Designing a nanobody against ribonuclease VapC

The target is a VapC ribonuclease from the Terrabacteria group, and the binder is a nanobody.

Target sequence: MIYFDTSALVKLVCEEPETKALRAWMDERPTAGRATSSLARVELIRAVRHEGDAAIRLASMILVELDNVTMTFDLLDTAGALPFQLKSLDAIHLTSAMRFRGDLEAFVTYDRRLATAAHDAGLPVAAPA

Starting nanobody: QVQLQESGGGLVQAGGSLRLSCAASGRTFGIIAMGWFRQAPGKEREFVAAVYPEVDFTYNADSVKGRFTISRDNAKNTVSLQMNSLKPEDTAVYYCAALARGSGSLGGYNYWGQGTQVTVSS

A model of the two together, with the target as the first chain:
């Protein structure tokens, strides 16, 4: 299982310096499951909508292809209690990825605070570039 | 309402080991986190370790990382703290604590045990 936060998903929608490396890294792992939070249905669309309709359509297609972790009350309460200093949305991503703990090949993020917290939580952090 | 009872404290020489245990009883459903805090004389209470059952995650403070191991027995609602390579600076009253859903907590632990003394001699 590979988990992506919104910072990683934006690079798949918008051509950024890391996009080529990220796609190549993903192509090397074709059988791995791919997941994000259901929060990305809000975050990704809002992050790319200023780029126009083509970006919105690509973001929507990517979200359909990913497994979405549901934000249950138990997951949200856990995210609120984690001992890391993170913004609320980042805490939700971290907690969501922990659901795959034994099966997680990578936690993909380009946010430095989230990457540090994920590493401290024992998750396999990746930021292909 | 959750009641917490610690056991296993005592006196030990530096380099030694102790195992603390905490039994939870009462309304034990909806526990978000269980863990251990400690307070040395003249110091603020500090976090030691916790388990987060929803994601099967354990977390240790930096000061005890590699020396202390927290574990949980879900069937008995029991949390244990294995303390190895003990140092005189680990001397404190150790408190079991729980964070339960729906308690009106401001994100802090809302149930506390009475505490158990751990004394590490030189």
């Amino acid at each position: 299982m590979i988990y992506f936060d919104t910072s990683a998903l934006v690079k798949l929608v918008c051509e950024e310096p890391e996009t080529k490396a990220l796609r190549a890294w993903m192509d090397e792992r074709p059988t791995a499951g791919r997941a994000t939070s259901s929060l990305a249905r809000v975050e990704l669309i809002r992050a790319v909508r200023h780029e126009g309709d083509a970006a919105i359509r690509l973001a929507s297609m990517i979200l359909v292809e990913l497994d979405n972790v549901t934000m249950t009350f138990d997951l949200l309460d856990t995210a609120g209690a984690l001992p890391f200093q993170l913004k609320s949305l980042d805490a939700i991503h971290l907690t969501s990825a922990m659901r795959f703990r034994g099966d997680l090949e990578a936690f993909v993020t380009y946010d430095r605070r989230l990457a540090t917290a994920a590493h401290d939580a024992g998750l396999p952090v990746a930021a292909p570039a | 309402q959750v009641q917490l009872q610690e056991s296993g404290g005592g006196l030990v020489q530096a380099g030694g080991s102790l195992r603390l245990s905490c039994a939870a009883s009462g309304r034990t459903f909806g526990i978000i986190a269980m863990g251990w805090f400690r307070q040395a004389p003249g110091k603020e209470r500090e976090f030691v370790a916790a388990v987060y059952p929803e994601v099967d995650f354990t977390y240790n403070a930096d000061s005890v990382k590699g020396r202390f191991t927290i574990s949980r027995d879900n069937a008995k609602n029991t949390v244990s703290l294995q303390m190895n390579s003990l140092k005189p600076e680990d001397t404190a009253v150790y408190y079991c604590a729980a964070l339960a859903r729906g308690s009106g907590s401001l994100g802090g632990y809302n149930y506390w045990g009475q505490g158990t003394q751990v004394t590490v001699s030189s």

The target site includes a helical stretch with Phe73, Asp74, Leu75, Asp77, Thr78 and Ala81, a loop carrying Leu82, Pro83 and Phe84, and further helical residues such as Thr95, Met98, Arg99 and Ala121. Numbering is sequential along each chain, and both have an Arg101.

All structures and binding outcomes here are computed rather than measured. Each design is compared with the working design, the best so far, which is initially the starting nanobody.

What do Y52F, E54L and D56G together do to target engagement?

Result: Probably no change. In the binder's CDR2, Phe52 gives up a hydrogen bond to the backbone of target Ala81 but adds contact with Thr78. Leu54 trades a salt bridge to target Arg99 for packing and removes a negative charge beside Asp74. Position 56 hardly reaches the target either way. Gains and losses may cancel, and the changes are not kept.

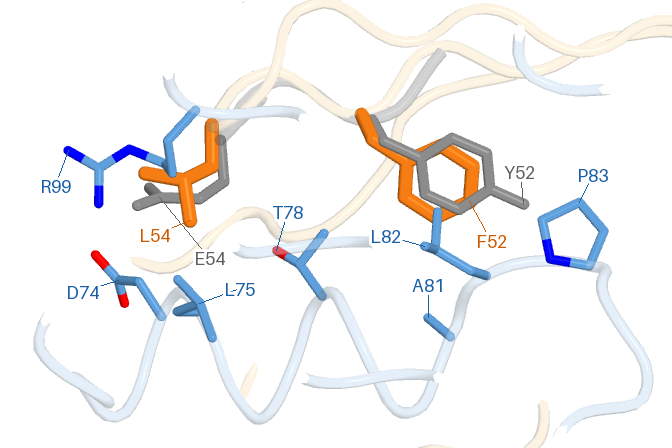
E54L and Y52F near target Asp74, Ala81 and Arg99, with old side chains gray, new ones orange and target residues blue. Throughout, dashed lines are the polar contacts of just the one model drawn; a bond that most other predictions lack is treated as absent in the text.

Do Y52W, V55I and R101S make the nanobody bind better?

Result: No, predicted binding is far worse. No reliable complex emerges, so new contacts cannot be read. Tryptophan may crowd target Ala81, Leu82 and Pro83, and serine cannot form binder Arg101's salt bridges to Asp74 and Asp77, but neither effect is isolated.

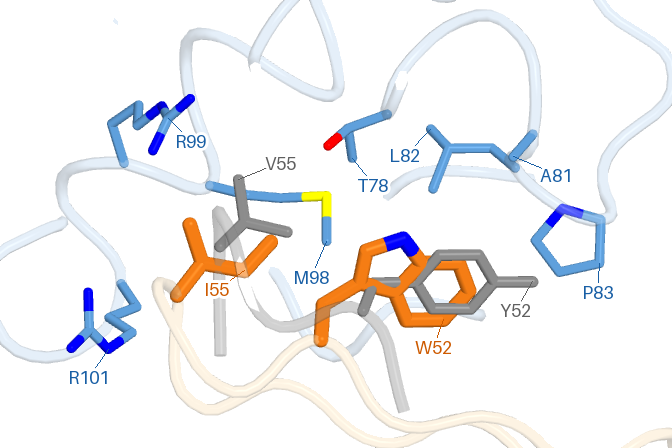
Y52W and V55I with target Ala81, Leu82, Pro83 and Met98.

Does E54Y give a better, worse or equivalent binder?

Result: A better binder, by prediction. Glu54 pairs with target Arg99 but sits near the like-charged Asp74. Tyr54 packs against Asp74, Leu75, Thr78 and Arg99, hydrogen-bonds to Thr72, and reaches Arg99 with a backbone hydrogen bond. A neutral ring probably suits this mixed-charge patch, filling space without repulsion. E54Y enters the working design.

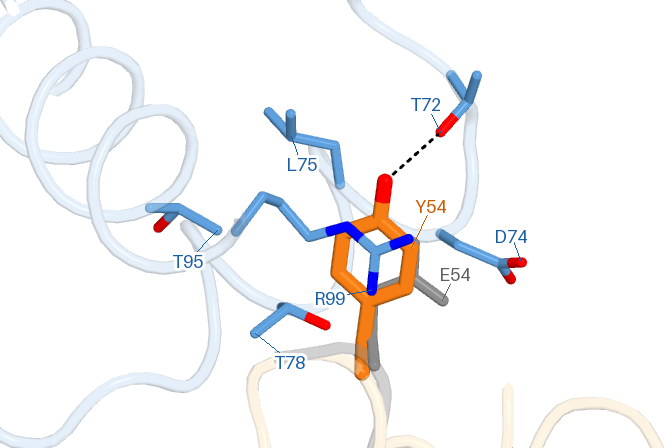
E54Y among target Thr72, Asp74, Leu75, Thr78 and Arg99.

Could Y52W, Y54E and R101K give a tighter hold?

Result: No, the modelled hold is far looser, with no trustworthy placement on the target. The design undoes the favorable Tyr54, shortens the basic side chain facing target Asp74 and Asp77, and again puts tryptophan at 52. Tryptophan is suspect, but has no test of its own.

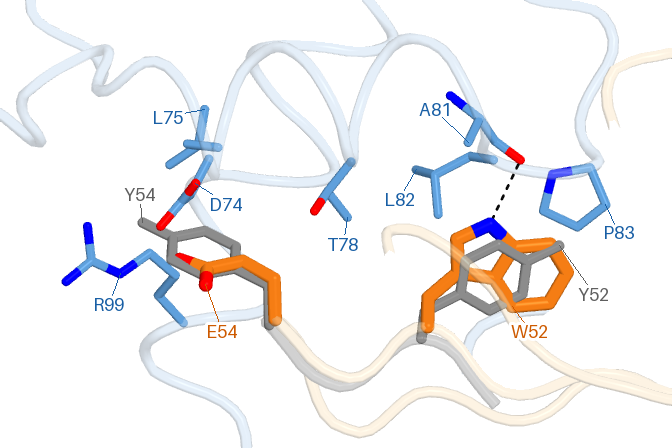
Y54E and Y52W with target Asp74, Ala81, Pro83 and Arg99.

In what direction, if any, do F29S, Y52L and F57Y move binding?

Result: Upward, in the prediction. Leu52 leaves target Pro83 and gains Thr78 while keeping Ala81 and Leu82. Tyr57 loses Leu82 but holds phenylalanine's other contacts, with Pro83, Phe84, Met98 and Ala121. Position 29 in CDR1 has no lasting contact before or after. Leucine may fit its nonpolar spot better, though the credit cannot be divided. All three changes join the working design.

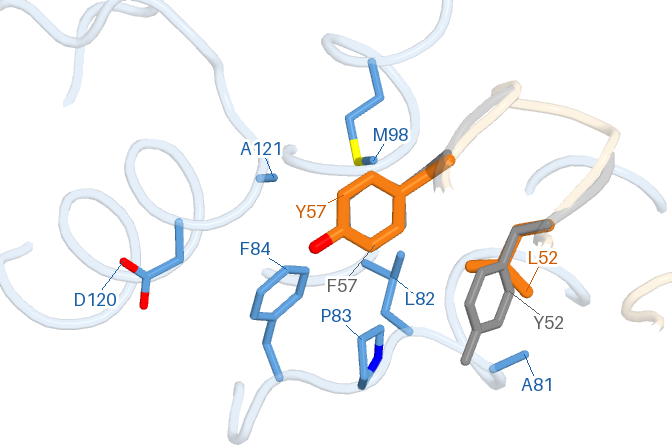
F57Y and Y52L beside target Ala81, Leu82, Pro83, Phe84 and Met98.

What is the consequence of G102R for engagement?

Result: Probably no change. Neither glycine nor arginine at this CDR3 position touches the target consistently, so the added charge apparently finds no partner. The working design keeps Gly102.

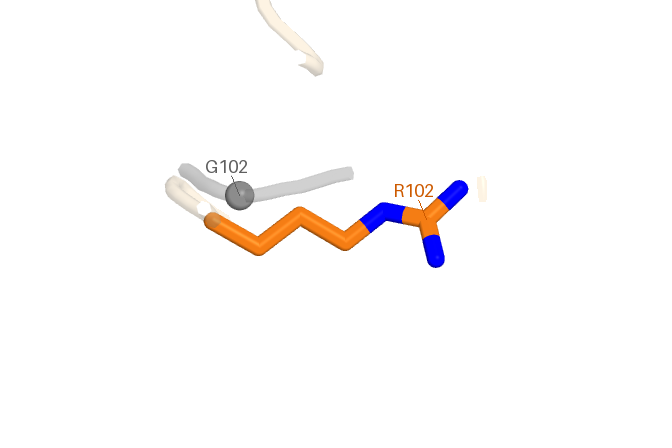
G102R, with no target residue close enough to be drawn.

Do L52F, Y54E and Y57F improve binding?

Result: No, computed binding is far worse. Phe52 adds target Pro83 and Phe57 adds Leu82. Glu54 regains the Arg99 salt bridge, but loses Leu75 and Thr95 and returns a negative charge to Asp74's vicinity. Given the earlier effect of E54Y alone, its reversal probably contributes.

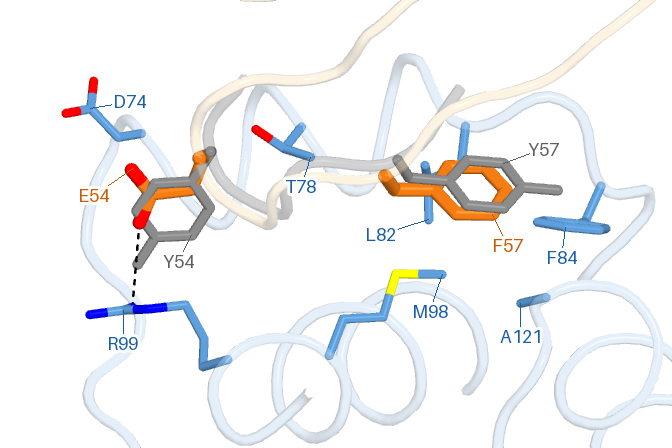
Y54E and Y57F with target Asp74, Phe84, Met98 and Arg99.

Is the Y54Q variant better, worse or equivalent?

Result: A worse binder, as modelled. Gln54 still touches target Asp74 and Thr78 but loses Leu75, Thr95 and Arg99, and binder Leu52 loses Thr78. Since glutamine is also neutral, tyrosine's advantage seems to include its broad ring as well as its lack of charge.

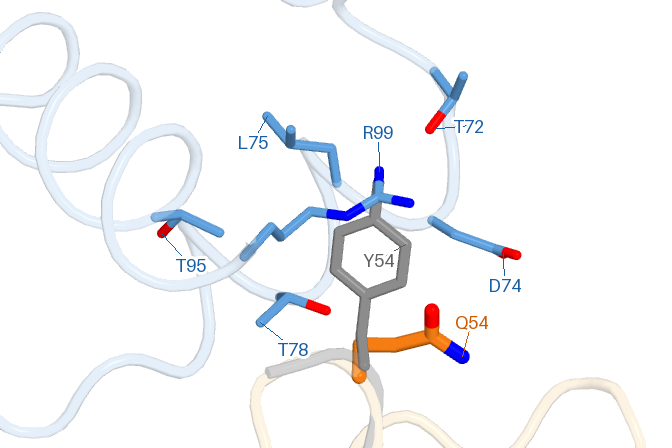
Y54Q among target Asp74, Leu75, Thr78, Thr95 and Arg99.

Could L52Q, D56N and R101K tighten the hold?

Result: No, a far looser hold is expected. Gln52 replaces packing on target Thr78 with a hydrogen bond to its backbone. Asn56 lacks the backbone hydrogen bond that Asp56 makes with target Arg101. Binder Lys101 pairs with Asp74 but misses Asp77. Any of these could contribute.

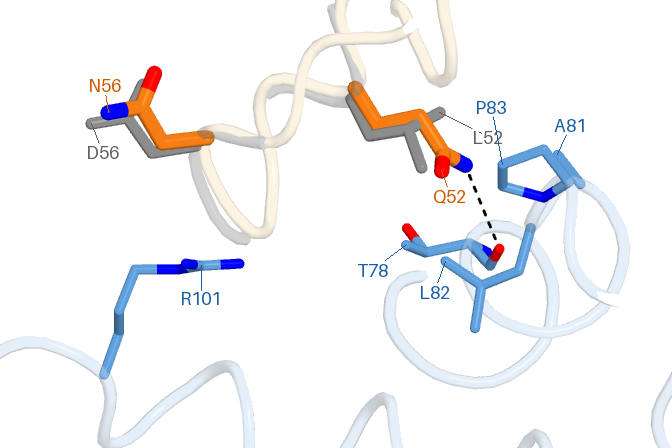
L52Q and D56N with target Thr78, Ala81, Leu82 and Arg101.

Which way, if at all, do L52Y, Y54D and S103Y shift binding?

Result: Downward, by prediction. Tyr52 recovers its hydrogen bond to target Ala81 and touches Pro83, but leaves Thr78. Asp54 forms a salt bridge with Arg99 and a backbone hydrogen bond with target Arg101, yet keeps only Thr78 of the ring's packing partners. Position 103 stays without steady contact. The new polar bonds apparently fail to repay the lost packing.

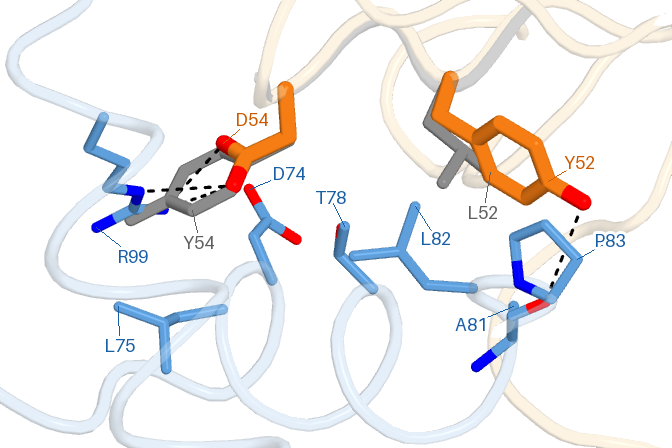
Y54D and L52Y with target Thr78, Ala81, Pro83 and Arg99.

How does V55I alone affect engagement?

Result: Probably no change. Isoleucine rests against target Thr78, Met98 and Arg99 just as valine does, though a backbone hydrogen bond to target Arg101 disappears. The extra carbon seems tolerated but unproductive, and Val55 stays.

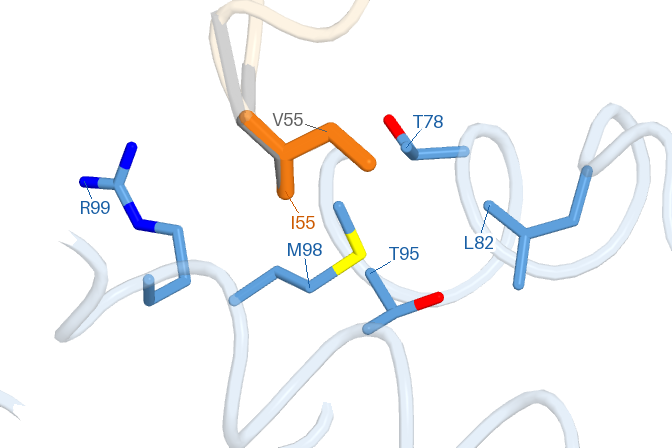
V55I beside target Thr78, Met98 and Arg99.

Does L52G make the nanobody bind better?

Result: No, predicted binding is far worse, and the nanobody finds no convincing position. Glycine removes the side chain lying against target Thr78, Ala81 and Leu82, which probably leaves a gap and may also loosen CDR2.

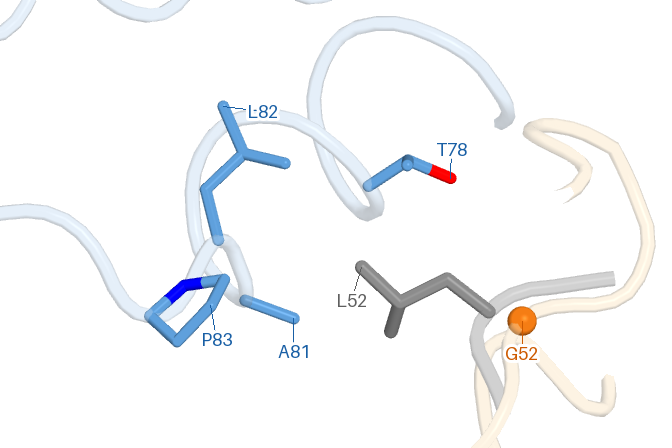
L52G, laid onto the working design's pose, with target Thr78, Ala81, Leu82 and Pro83.

Do G30S, Y54D and Y57F yield a better, worse or equivalent binder?

Result: A far worse binder, as computed. Position 30 has no steady contact either way, and Phe57 keeps tyrosine's partners. The clearest difference is Asp54, which pairs with target Arg99 but abandons Asp74, Leu75 and Thr95. The contacts do not explain why this drop exceeds that of the earlier Asp54 design.

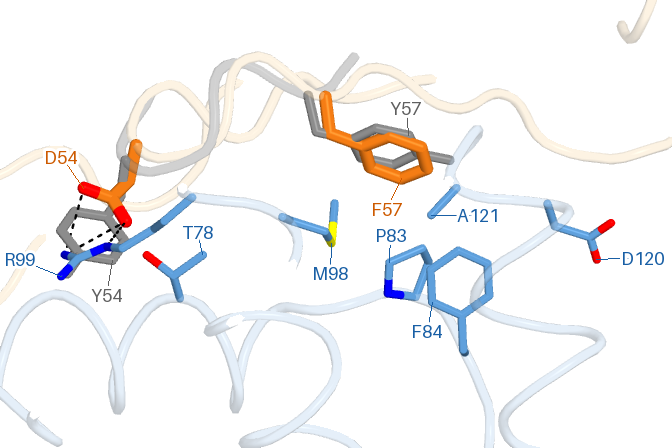
Y54D and Y57F with target Thr78, Phe84, Met98 and Arg99.

Could Y54K, V55Y and Y59I strengthen the hold?

Result: No, the predicted hold is far looser, with no dependable complex to inspect. Lys54 could be repelled by target Arg99, Tyr55 could crowd Met98, and Ile59 removes a ring touching Pro83. These remain guesses.

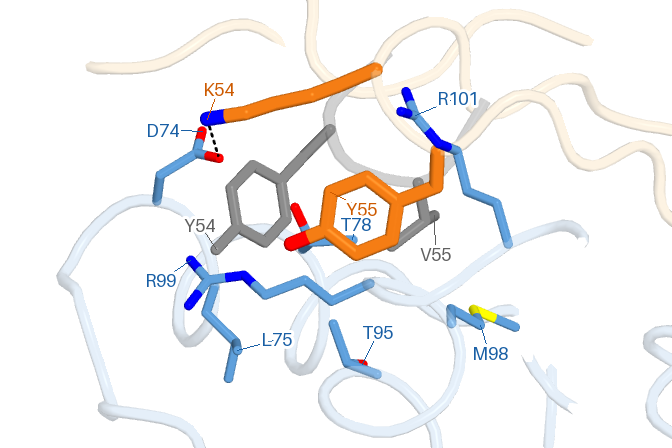
V55Y and Y54K with target Asp74, Met98 and Arg99.

In what direction, if any, do L99E, R101S and G107R move binding?

Result: Upward, in the model. In CDR3, Ser101 replaces arginine's salt bridges with hydrogen bonds to target Asp74, Asp77 and the Phe73 backbone. Arg107, where glycine had no steady contact, forms a salt bridge with Asp77 and a hydrogen bond to its backbone. Glu99 loses leucine's faint touch on Ala81.

Binder Gly102 also gains a backbone hydrogen bond to Asp77, Ser103 meets Phe73, and Ile32 meets Asp74. A small residue at 101 may let the loop approach while Arg107 supplies the charge, a partner the earlier R101S design lacks. No change is isolated, and all three are kept.

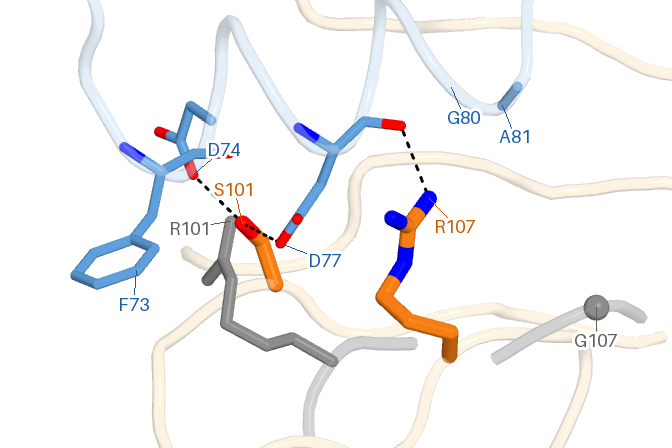
R101S and G107R with target Phe73, Asp74 and Asp77.

This last design is the best overall, with a confidently modelled interface and far better predicted binding than the start. It carries F29S, Y52L, E54Y, F57Y, L99E, R101S and G107R.

Final nanobody: QVQLQESGGGLVQAGGSLRLSCAASGRTSGIIAMGWFRQAPGKEREFVAAVLPYVDYTYNADSVKGRFTISRDNAKNTVSLQMNSLKPEDTAVYYCAAEASGSGSLRGYNYWGQGTQVTVSS

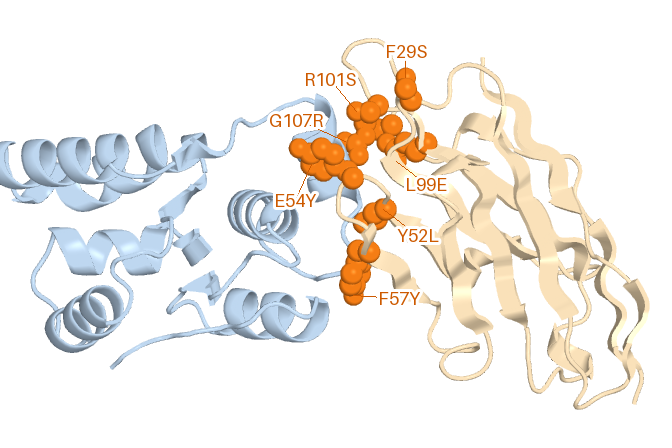
The final complex, with the target pale blue, the binder pale orange and side chains that differ from the start as orange spheres.

The predictions favor a binder that packs with CDR2 and makes polar bonds with CDR3. The clearest evidence supports tyrosine at binder position 54, between target Asp74 and Arg99, and a nonpolar side chain such as leucine at 52, against Thr78, Ala81 and Leu82. Valine or isoleucine suits 55, and the best design covers the Pro83, Phe84 and Met98 patch with Tyr57, aided by Tyr59 on Pro83. Target Asp74 and Asp77 are best met by Ser101 together with Arg107.

The predictions argue against glycine at 52 and glutamine or acidic residues at 54. Tryptophan or glutamine at 52 and lysine at 54 or 101 also look unfavorable, though they appear only alongside other changes.